User: Which surface of the target, an HdeA/HdeB family protein from Roseicyclus mahoneyensis, does this minibinder cover?

Target sequence: MTRRMLLPCAAAALLPVQGLAQGADLEGMTWTEQKCAFYDRAFDDAVGKVDAKGLSAAFLAQNEAFVAGGCTEYLRICPTSAQEYRLVDILTLMTMNEGMASTFVPFGCPQ

Starting binder: GRVETFVRRKGDNVVIEIYRDGVLVLKLKVPADPDNLRELMIIFRRTREIVGSEADVQKLLRQLEEAFSQ

Computed backbone of the complex, before any changes:
Amino acid sequence: MTRRMLLPCAAAALLPVQGLAQGADLEGMTWTEQKCAFYDRAFDDAVGKVDAKGLSAAFLAQNEAFVAGGCTEYLRICPTSAQEYRLVDILTLMTMNEGMASTFVPFGCPQ
Amino acid sequence: GRVETFVRRKGDNVVIEIYRDGVLVLKLKVPADPDNLRELMIIFRRTREIVGSEADVQKLLRQLEEAFSQ
Repeated sequence: MTRRMLLPCAAAALLPVQGLAQGADLEGMTWTEQKCAFYDRAFDDAVGKVDAKGLSAAFLAQNEAFVAGGCTEYLRICPTSAQEYRLVDILTLMTMNEGMASTFVPFGCPQ
Repeated sequence: GRVETFVRRKGDNVVIEIYRDGVLVLKLKVPADPDNLRELMIIFRRTREIVGSEADVQKLLRQLEEAFSQ
């Protein structure tokens, strides 16, 4: 009856990229910065739940820009494929589950 | 695949679980806020494959409305 719980290797992506002093950054991070860090990780996770061939380079670049700007710019990133809409919906559910407003995510389309 | 959905009110939160073929594929715990109900209904109608067939979606929407109205 020995079983090893297995956490996904998200730690590898977390360690090399987020090596900004994991032990200290939580004390120095605002709630907005914490939400942005979560969004960044959640986005990568959601990409793994859809067919990545359906994600345009423009869509991916806009999401990277949102994160790089600190997740505070009101960007209207408009999904244009079925996989992009699936990713948007999955990501919105993930952020809502963490107590974020449903309007935190940067998605929206012109009429 | 066979889809089963469970929605229950737990205090000021609603818990949603979706199983496909006996495997848990989604679990959410969200505040029982009317804005959250509205957003969830939009999402599950738009991205049906999170849930299943149209009939599965309609069942889930009824369960959500009932739980949020408690």

Expert: It covers a largely helical patch, from charged Arg86 and Asp89 across greasy Leu93 and Met96 to Ser102. The binder has 70 residues, so every higher number belongs to the target. Its third strand sets Leu28 and Lys29 against Asn97, its first helix lays Asn36, Glu39, Leu40, Ile43, Phe44 and Arg46 along the patch, and the following loop brings Thr47 and Glu49 to the charged end.

Every structure and outcome here is a computed prediction, with no laboratory measurement behind it. Each trial makes one or more swaps in the parent, the best design so far.

User: Should Glu49Lys be considered a gain-of-binding variant?

Expert: No, it is predicted to lose binding heavily. The binder's Glu49 forms a salt bridge with target Arg86, whereas the variant has no reliable docked position. Lysine probably turns that attraction into repulsion. The parent stays.

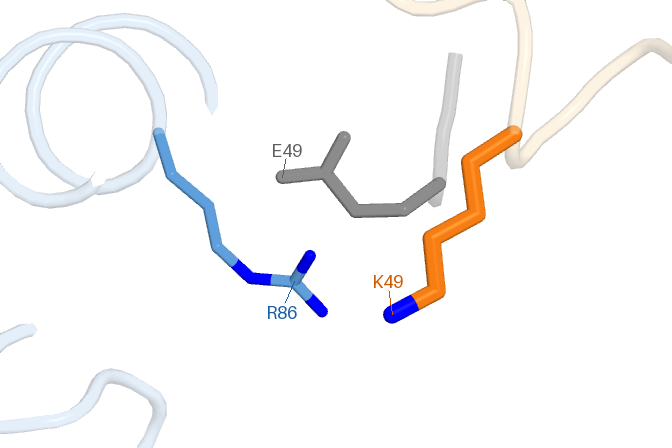
Glu49Lys beside Arg86, with the old side chain gray, the new one orange and target residues blue. Dashes in these pictures mark polar contacts in a single prediction; the text counts only contacts that most of the models share.

User: Is binding diminished in the Asp33Met variant?

Expert: No, predicted binding is greatly enhanced, and this becomes the parent. Asp33, in a binder loop, has no stable contact, while methionine rests on target Ala101. Binder Pro31 now meets Gly99, and Asp35 touches Thr103 and makes a backbone hydrogen bond to Ser102, although Thr47 stops packing against Asp89. A flexible, nonpolar side chain seems to settle this end of the interface.

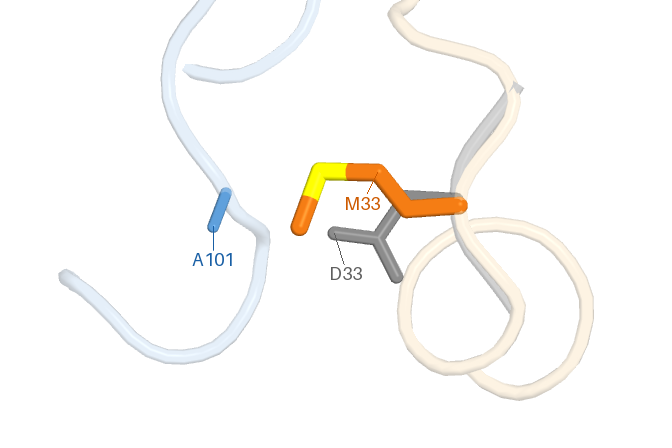
Asp33Met near Ala101, with the old binder laid onto the new pose.

User: Say whether Lys29Trp + Ile43Ala raises binding.

Expert: It doesn't; it sharply lowers predicted binding. In the parent, Lys29 hydrogen-bonds through its backbone to target Asn97, and Ile43 lies against Asp89, Thr92 and Leu93. The variant has no convincing fit. Alanine would leave a central gap, but the bulky tryptophan could also be responsible.

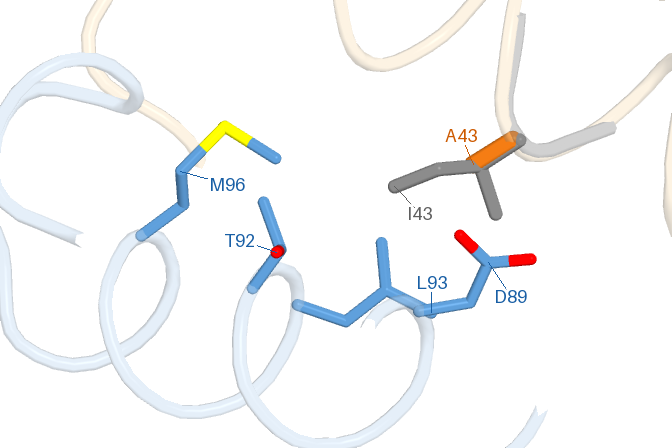
Ile43Ala overlaid on the parent's pose, with Asp89, Thr92, Leu93 and Met96.

User: Is Arg38Glu likely to gain or lose affinity?

Expert: It is likely to lose a great deal, with no dependable complex predicted. Arg38, on the binder's first helix, has no lasting contact with the target, so contacts don't explain this. Reversing its charge might disturb the helix or longer-range electrostatics.

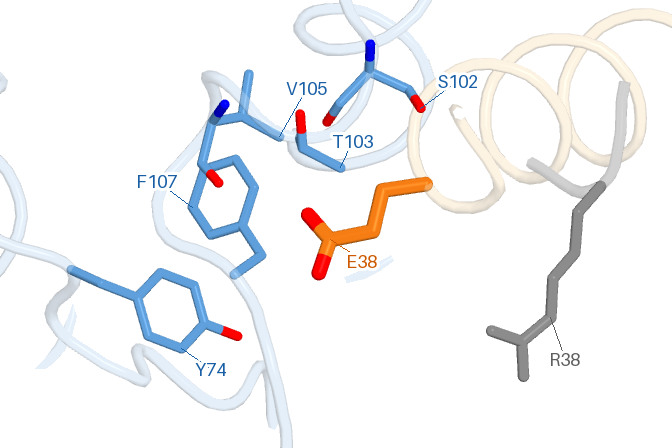
Arg38Glu overlaid on the parent's pose, with Tyr74, Ser102, Thr103, Val105 and Phe107.

User: Quick check on Asn36Asp + Leu40Tyr: gain, loss, or wash?

Expert: A large predicted loss. Both of these helix residues touch target Met96 in the parent, and Asn36 also hydrogen-bonds to Ser102, including its backbone. Afterward, the binder's placement is uncertain. Aspartate lacks asparagine's side-chain hydrogen-bond donor and tyrosine may crowd Met96, so either could contribute.

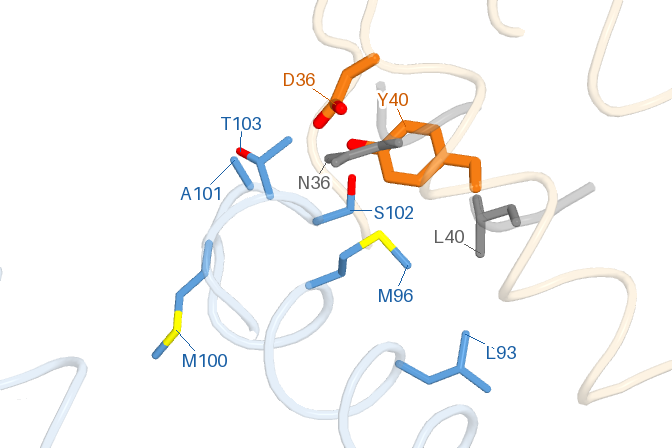
Asn36Asp + Leu40Tyr overlaid on the parent's pose, with Leu93, Met96, Ala101 and Ser102.

User: Is Lys10Glu + Glu49Asp predicted to improve on the parent?

Expert: Yes, it is a predicted improvement, and both swaps carry forward. Position 10, on the binder's first strand, stays out of contact, while Asp49 keeps the salt bridge to target Arg86 with a shorter side chain. The contacts reveal no clear cause, and neither swap can take sole credit.

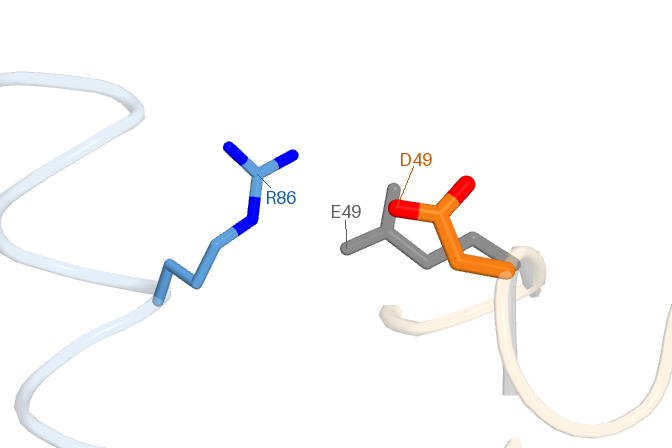
Glu49Asp beside Arg86.

User: Does Ala55Glu count as a gain-of-binding variant?

Expert: No, predicted binding is about neutral, so alanine stays. Position 55 is on the binder's second helix, where neither residue engages the target, which probably explains why the added charge matters little.

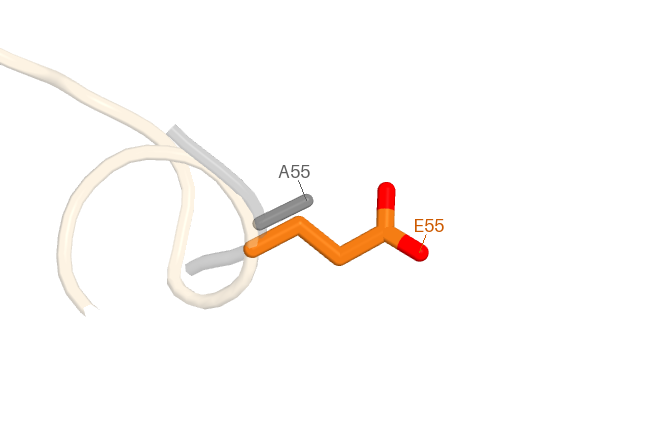
Ala55Glu, with no target residue close enough to be drawn.

User: Does Leu28Arg + Met33Glu diminish binding?

Expert: Yes, predicted binding is severely diminished. Leu28 normally sits against target Leu93 and Asn97, and Met33 against Ala101, but the variant finds no settled position. Both swaps put charge where nonpolar side chains pack, a plausible cost at either site.

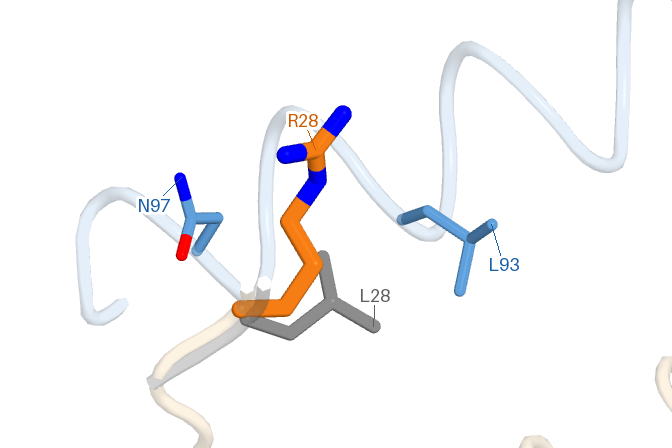
Leu28Arg overlaid on the parent's pose, with Leu93 and Asn97.

User: Does Lys29Tyr + Ile43Leu raise binding?

Expert: It doesn't; predicted binding falls steeply. With no trustworthy docking, neither the backbone bond from position 29 to target Asn97 nor the packing of position 43 on Asp89, Thr92 and Leu93 is assured. Leucine keeps the greasiness but branches differently, so shape may matter. Alternatively, an aromatic at 29, shared with the earlier tryptophan variant, may be the problem.

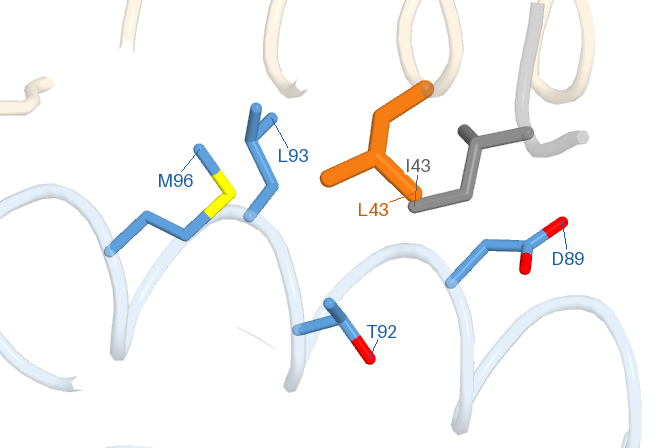
Ile43Leu with Asp89, Thr92, Leu93 and Met96.

User: Assess whether Arg46Ala + Asp49Thr is likely to gain or lose affinity.

Expert: It is likely to lose much of its predicted affinity. Binder Arg46 leans on target Tyr85 and pairs with Asp89, while Asp49 pairs with Arg86. The replacements can form neither salt bridge, which may be why no credible complex emerges.

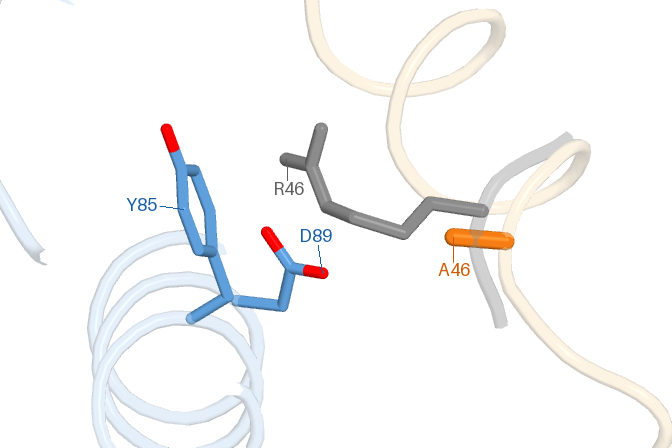
Arg46Ala overlaid on the parent's pose, with Tyr85 and Asp89.

User: Gain, loss, or wash for Asn36His + Glu39Gln?

Expert: A large predicted loss, although the binder still docks. His36 keeps touching target Met96 and Ser102 and reaches Ala101, but trades the Ser102 hydrogen bonds for one to the Met100 backbone. Gln39 keeps Ser102 and shifts from Thr92 to Met96. Binder Met33 loses Ala101, and Asp35 loses Ser102 and Thr103, so the new contacts appear a poor exchange for that grip.

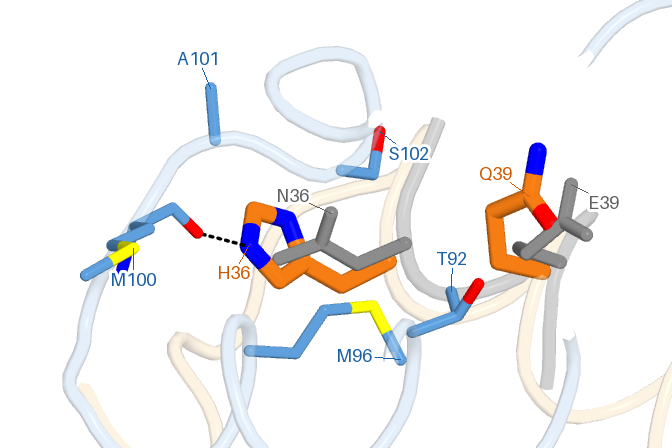
Asn36His + Glu39Gln with Thr92, Met96, Met100, Ala101 and Ser102.

User: Would Pro31Ala + Glu39Leu be an improvement on the parent?

Expert: No, the prediction is a big step backward. Ala31 gives up proline's contact with target Gly99, and Leu39 leaves Thr92 and Ser102 for Met96. Binder Phe44 gains Leu93, and Thr47 packs against Arg86 and Asp89, but Met33 and Asp35 again let go. Extra packing elsewhere apparently cannot replace the contacts from Gly99 to Thr103.

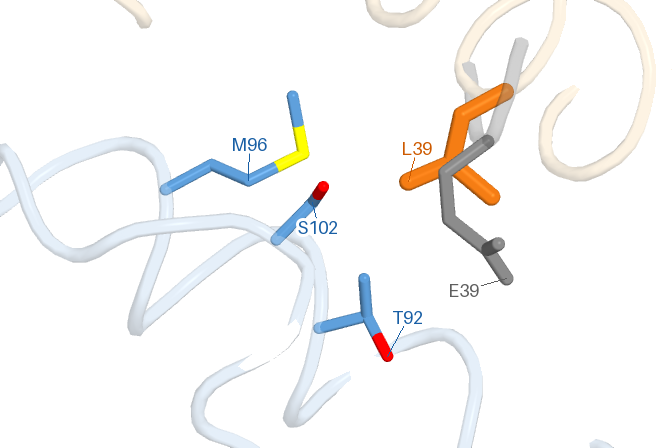
Glu39Leu with Thr92, Met96 and Ser102.

User: Should Ile43Asp + Asp49Asn be considered a gain-of-binding variant?

Expert: No, predicted binding drops drastically, leaving no well-defined complex. Aspartate replaces the isoleucine that covers target Thr92 and Leu93, and would bring a like charge next to Asp89. Asn49 also lacks the charge that pairs with Arg86. Both could hurt.

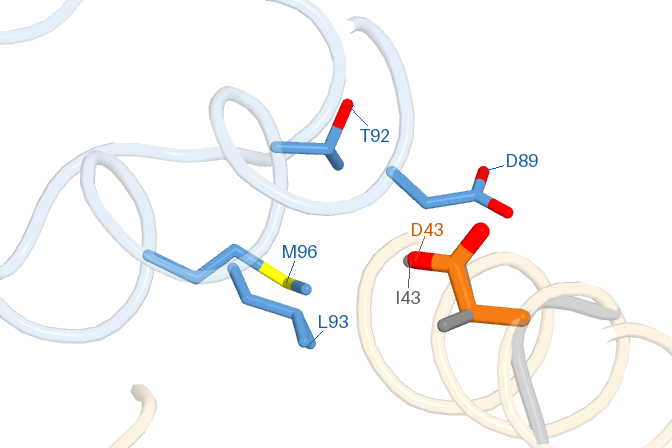
Ile43Asp overlaid on the parent's pose, with Asp89, Thr92, Leu93 and Met96.

User: Is binding diminished with Asn36Leu + Arg46Asn?

Expert: Yes, greatly, according to the prediction, and the docking becomes unreliable. Leucine's side chain cannot reproduce Asn36's hydrogen bonds to target Ser102, and asparagine cannot replace Arg46's salt bridge to Asp89. The pair plausibly weakens both ends of the binder's helix.

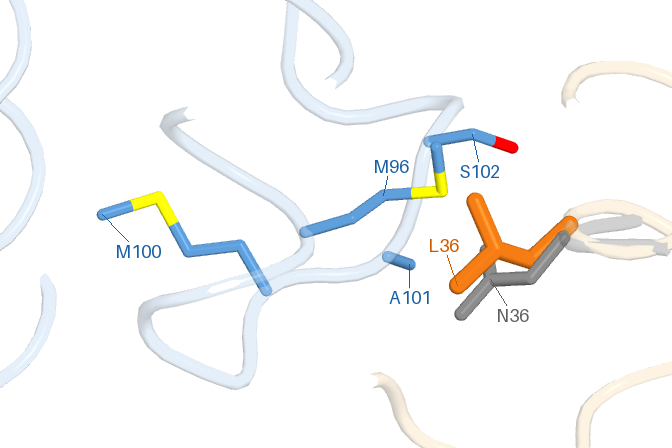
Asn36Leu overlaid on the parent's pose, with Met96, Met100, Ala101 and Ser102.

User: Say whether Thr47Glu + Leu61Val raises binding.

Expert: It does raise predicted binding, and this is the new parent. Thr47 hydrogen-bonds to target Asp89; Glu47 instead forms a salt bridge with Arg86 while lying against Asp89, despite their like charges. Position 61, on the binder's second helix, makes no steady contact either way. The interface changes at 47, but an indirect effect of valine cannot be excluded.

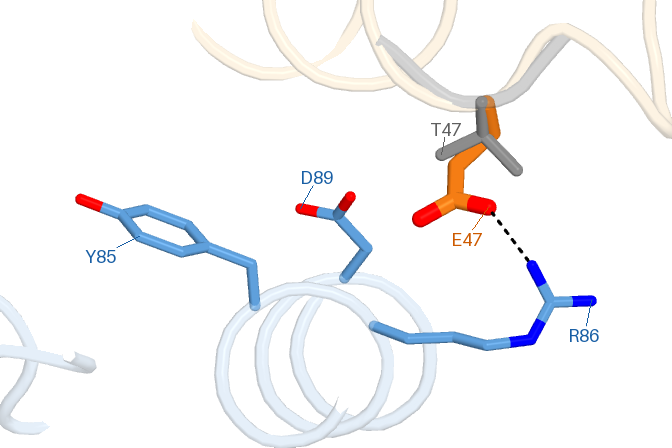
Thr47Glu with Tyr85, Arg86 and Asp89.

User: Is Leu40Val + Glu47Asn likely to gain or lose affinity?

Expert: It is likely to lose substantially in predicted affinity. Val40 still touches target Met96, though with a shorter side chain that is less suited to a helix. Asn47 exchanges the salt bridge for hydrogen bonds to Arg86 and Asp89. This trial alone cannot separate the two effects.

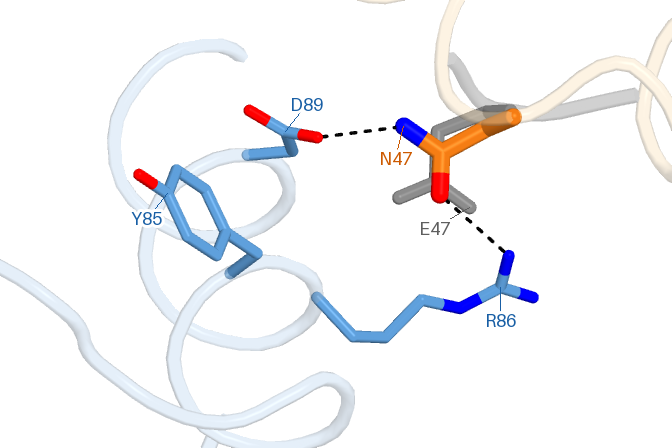
Glu47Asn with Tyr85, Arg86 and Asp89.

User: Quick check on Val30Lys + Glu39Arg: gain, loss, or wash?

Expert: A heavy predicted loss. The parent's Val30, on the third strand, nestles against target Met96, and Glu39 meets Thr92 and Ser102. The variant has no secure placement, perhaps because long, positive side chains fit poorly around that methionine.

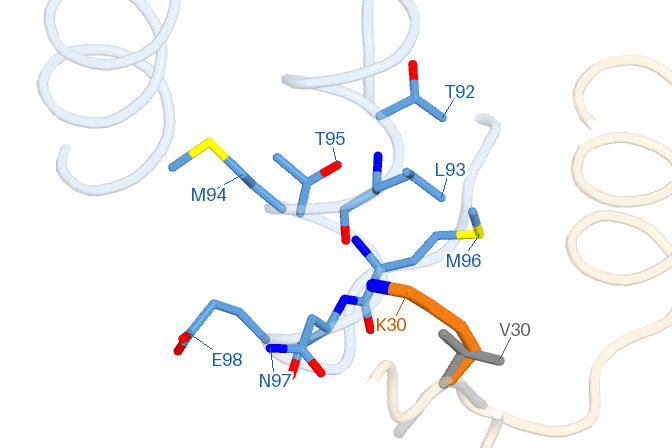
Val30Lys overlaid on the parent's pose, with nearby target residues including Leu93, Met96 and Asn97.

User: Is Glu47Asn alone predicted to improve on the parent?

Expert: No, it comes out roughly equal, so Glu47 stays. Asparagine again hydrogen-bonds to target Arg86 and Asp89, apparently making up for the salt bridge, while binder Glu39 now lies near the like-charged Asp89. This points to Leu40Val as the main cause of the earlier pair's loss.

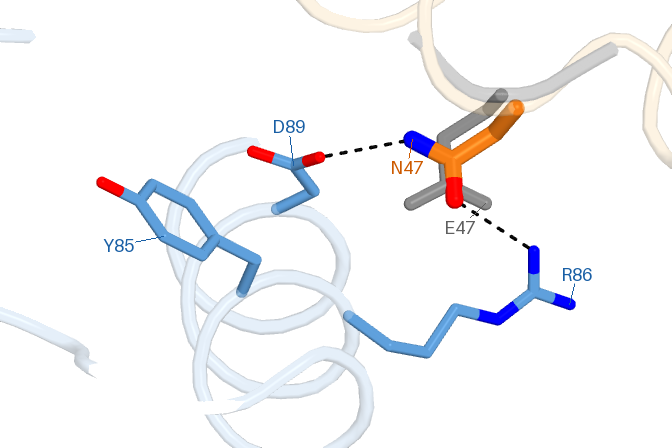
Glu47Asn on its own, with Tyr85, Arg86 and Asp89.

User: Should Pro31Lys be considered a gain-of-binding variant?

Expert: No, binding is predicted to be about neutral, and proline stays. Lysine keeps this strand position against target Gly99, suggesting that the contact does not require proline's ring.

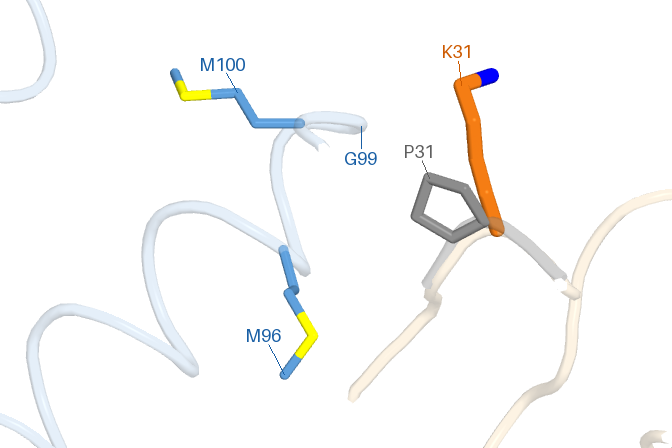
Pro31Lys with Met96, Gly99 and Met100.

User: Which design is best overall, and what does this target want from a binder?

Expert: The best carries Lys10Glu + Asp33Met + Thr47Glu + Glu49Asp + Leu61Val. It is predicted to bind far better than the start, with a confidently modelled interface.

Final binder: GRVETFVRREGDNVVIEIYRDGVLVLKLKVPAMPDNLRELMIIFRRERDIVGSEADVQKLVRQLEEAFSQ

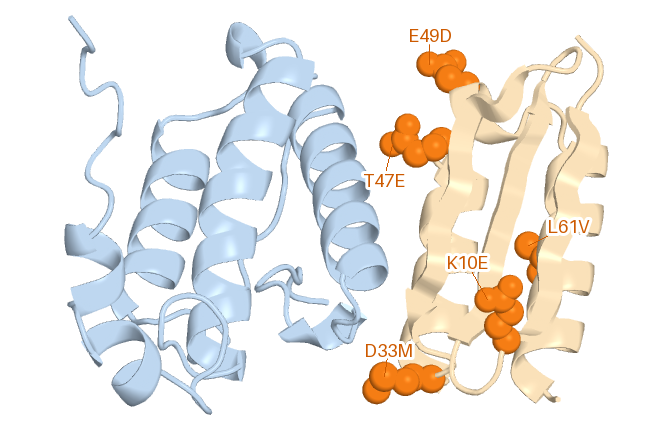
The whole final complex, with the target pale blue, the binder pale orange and side chains that differ from the start as orange spheres.

In the middle, the predictions favor nonpolar binder residues against target Leu93 and Met96: Leu28, Val30, Leu40 and Ile43. The case for leucine over valine at 40 is the clearest, since the others change only in paired swaps.

Toward target Gly99 through Thr103, they favor methionine over aspartate at binder position 33, the only swap that improves things on its own. They also favor keeping the hydrogen bonds from Asn36 and the Asp35 backbone to Ser102, with Glu39 alongside. Position 31 accepts proline or lysine.

At the charged end, they favor Arg46 opposite target Asp89 and an acidic residue at 49 opposite Arg86. Position 47 does about equally well with glutamate or asparagine, both of which reach those two residues.

They disfavor lysine at 49, glutamate at 38 and, on the weaker evidence of pairs, aromatics at 29, charges in the nonpolar center, and swaps that loosen the hold around Ala101 and Ser102.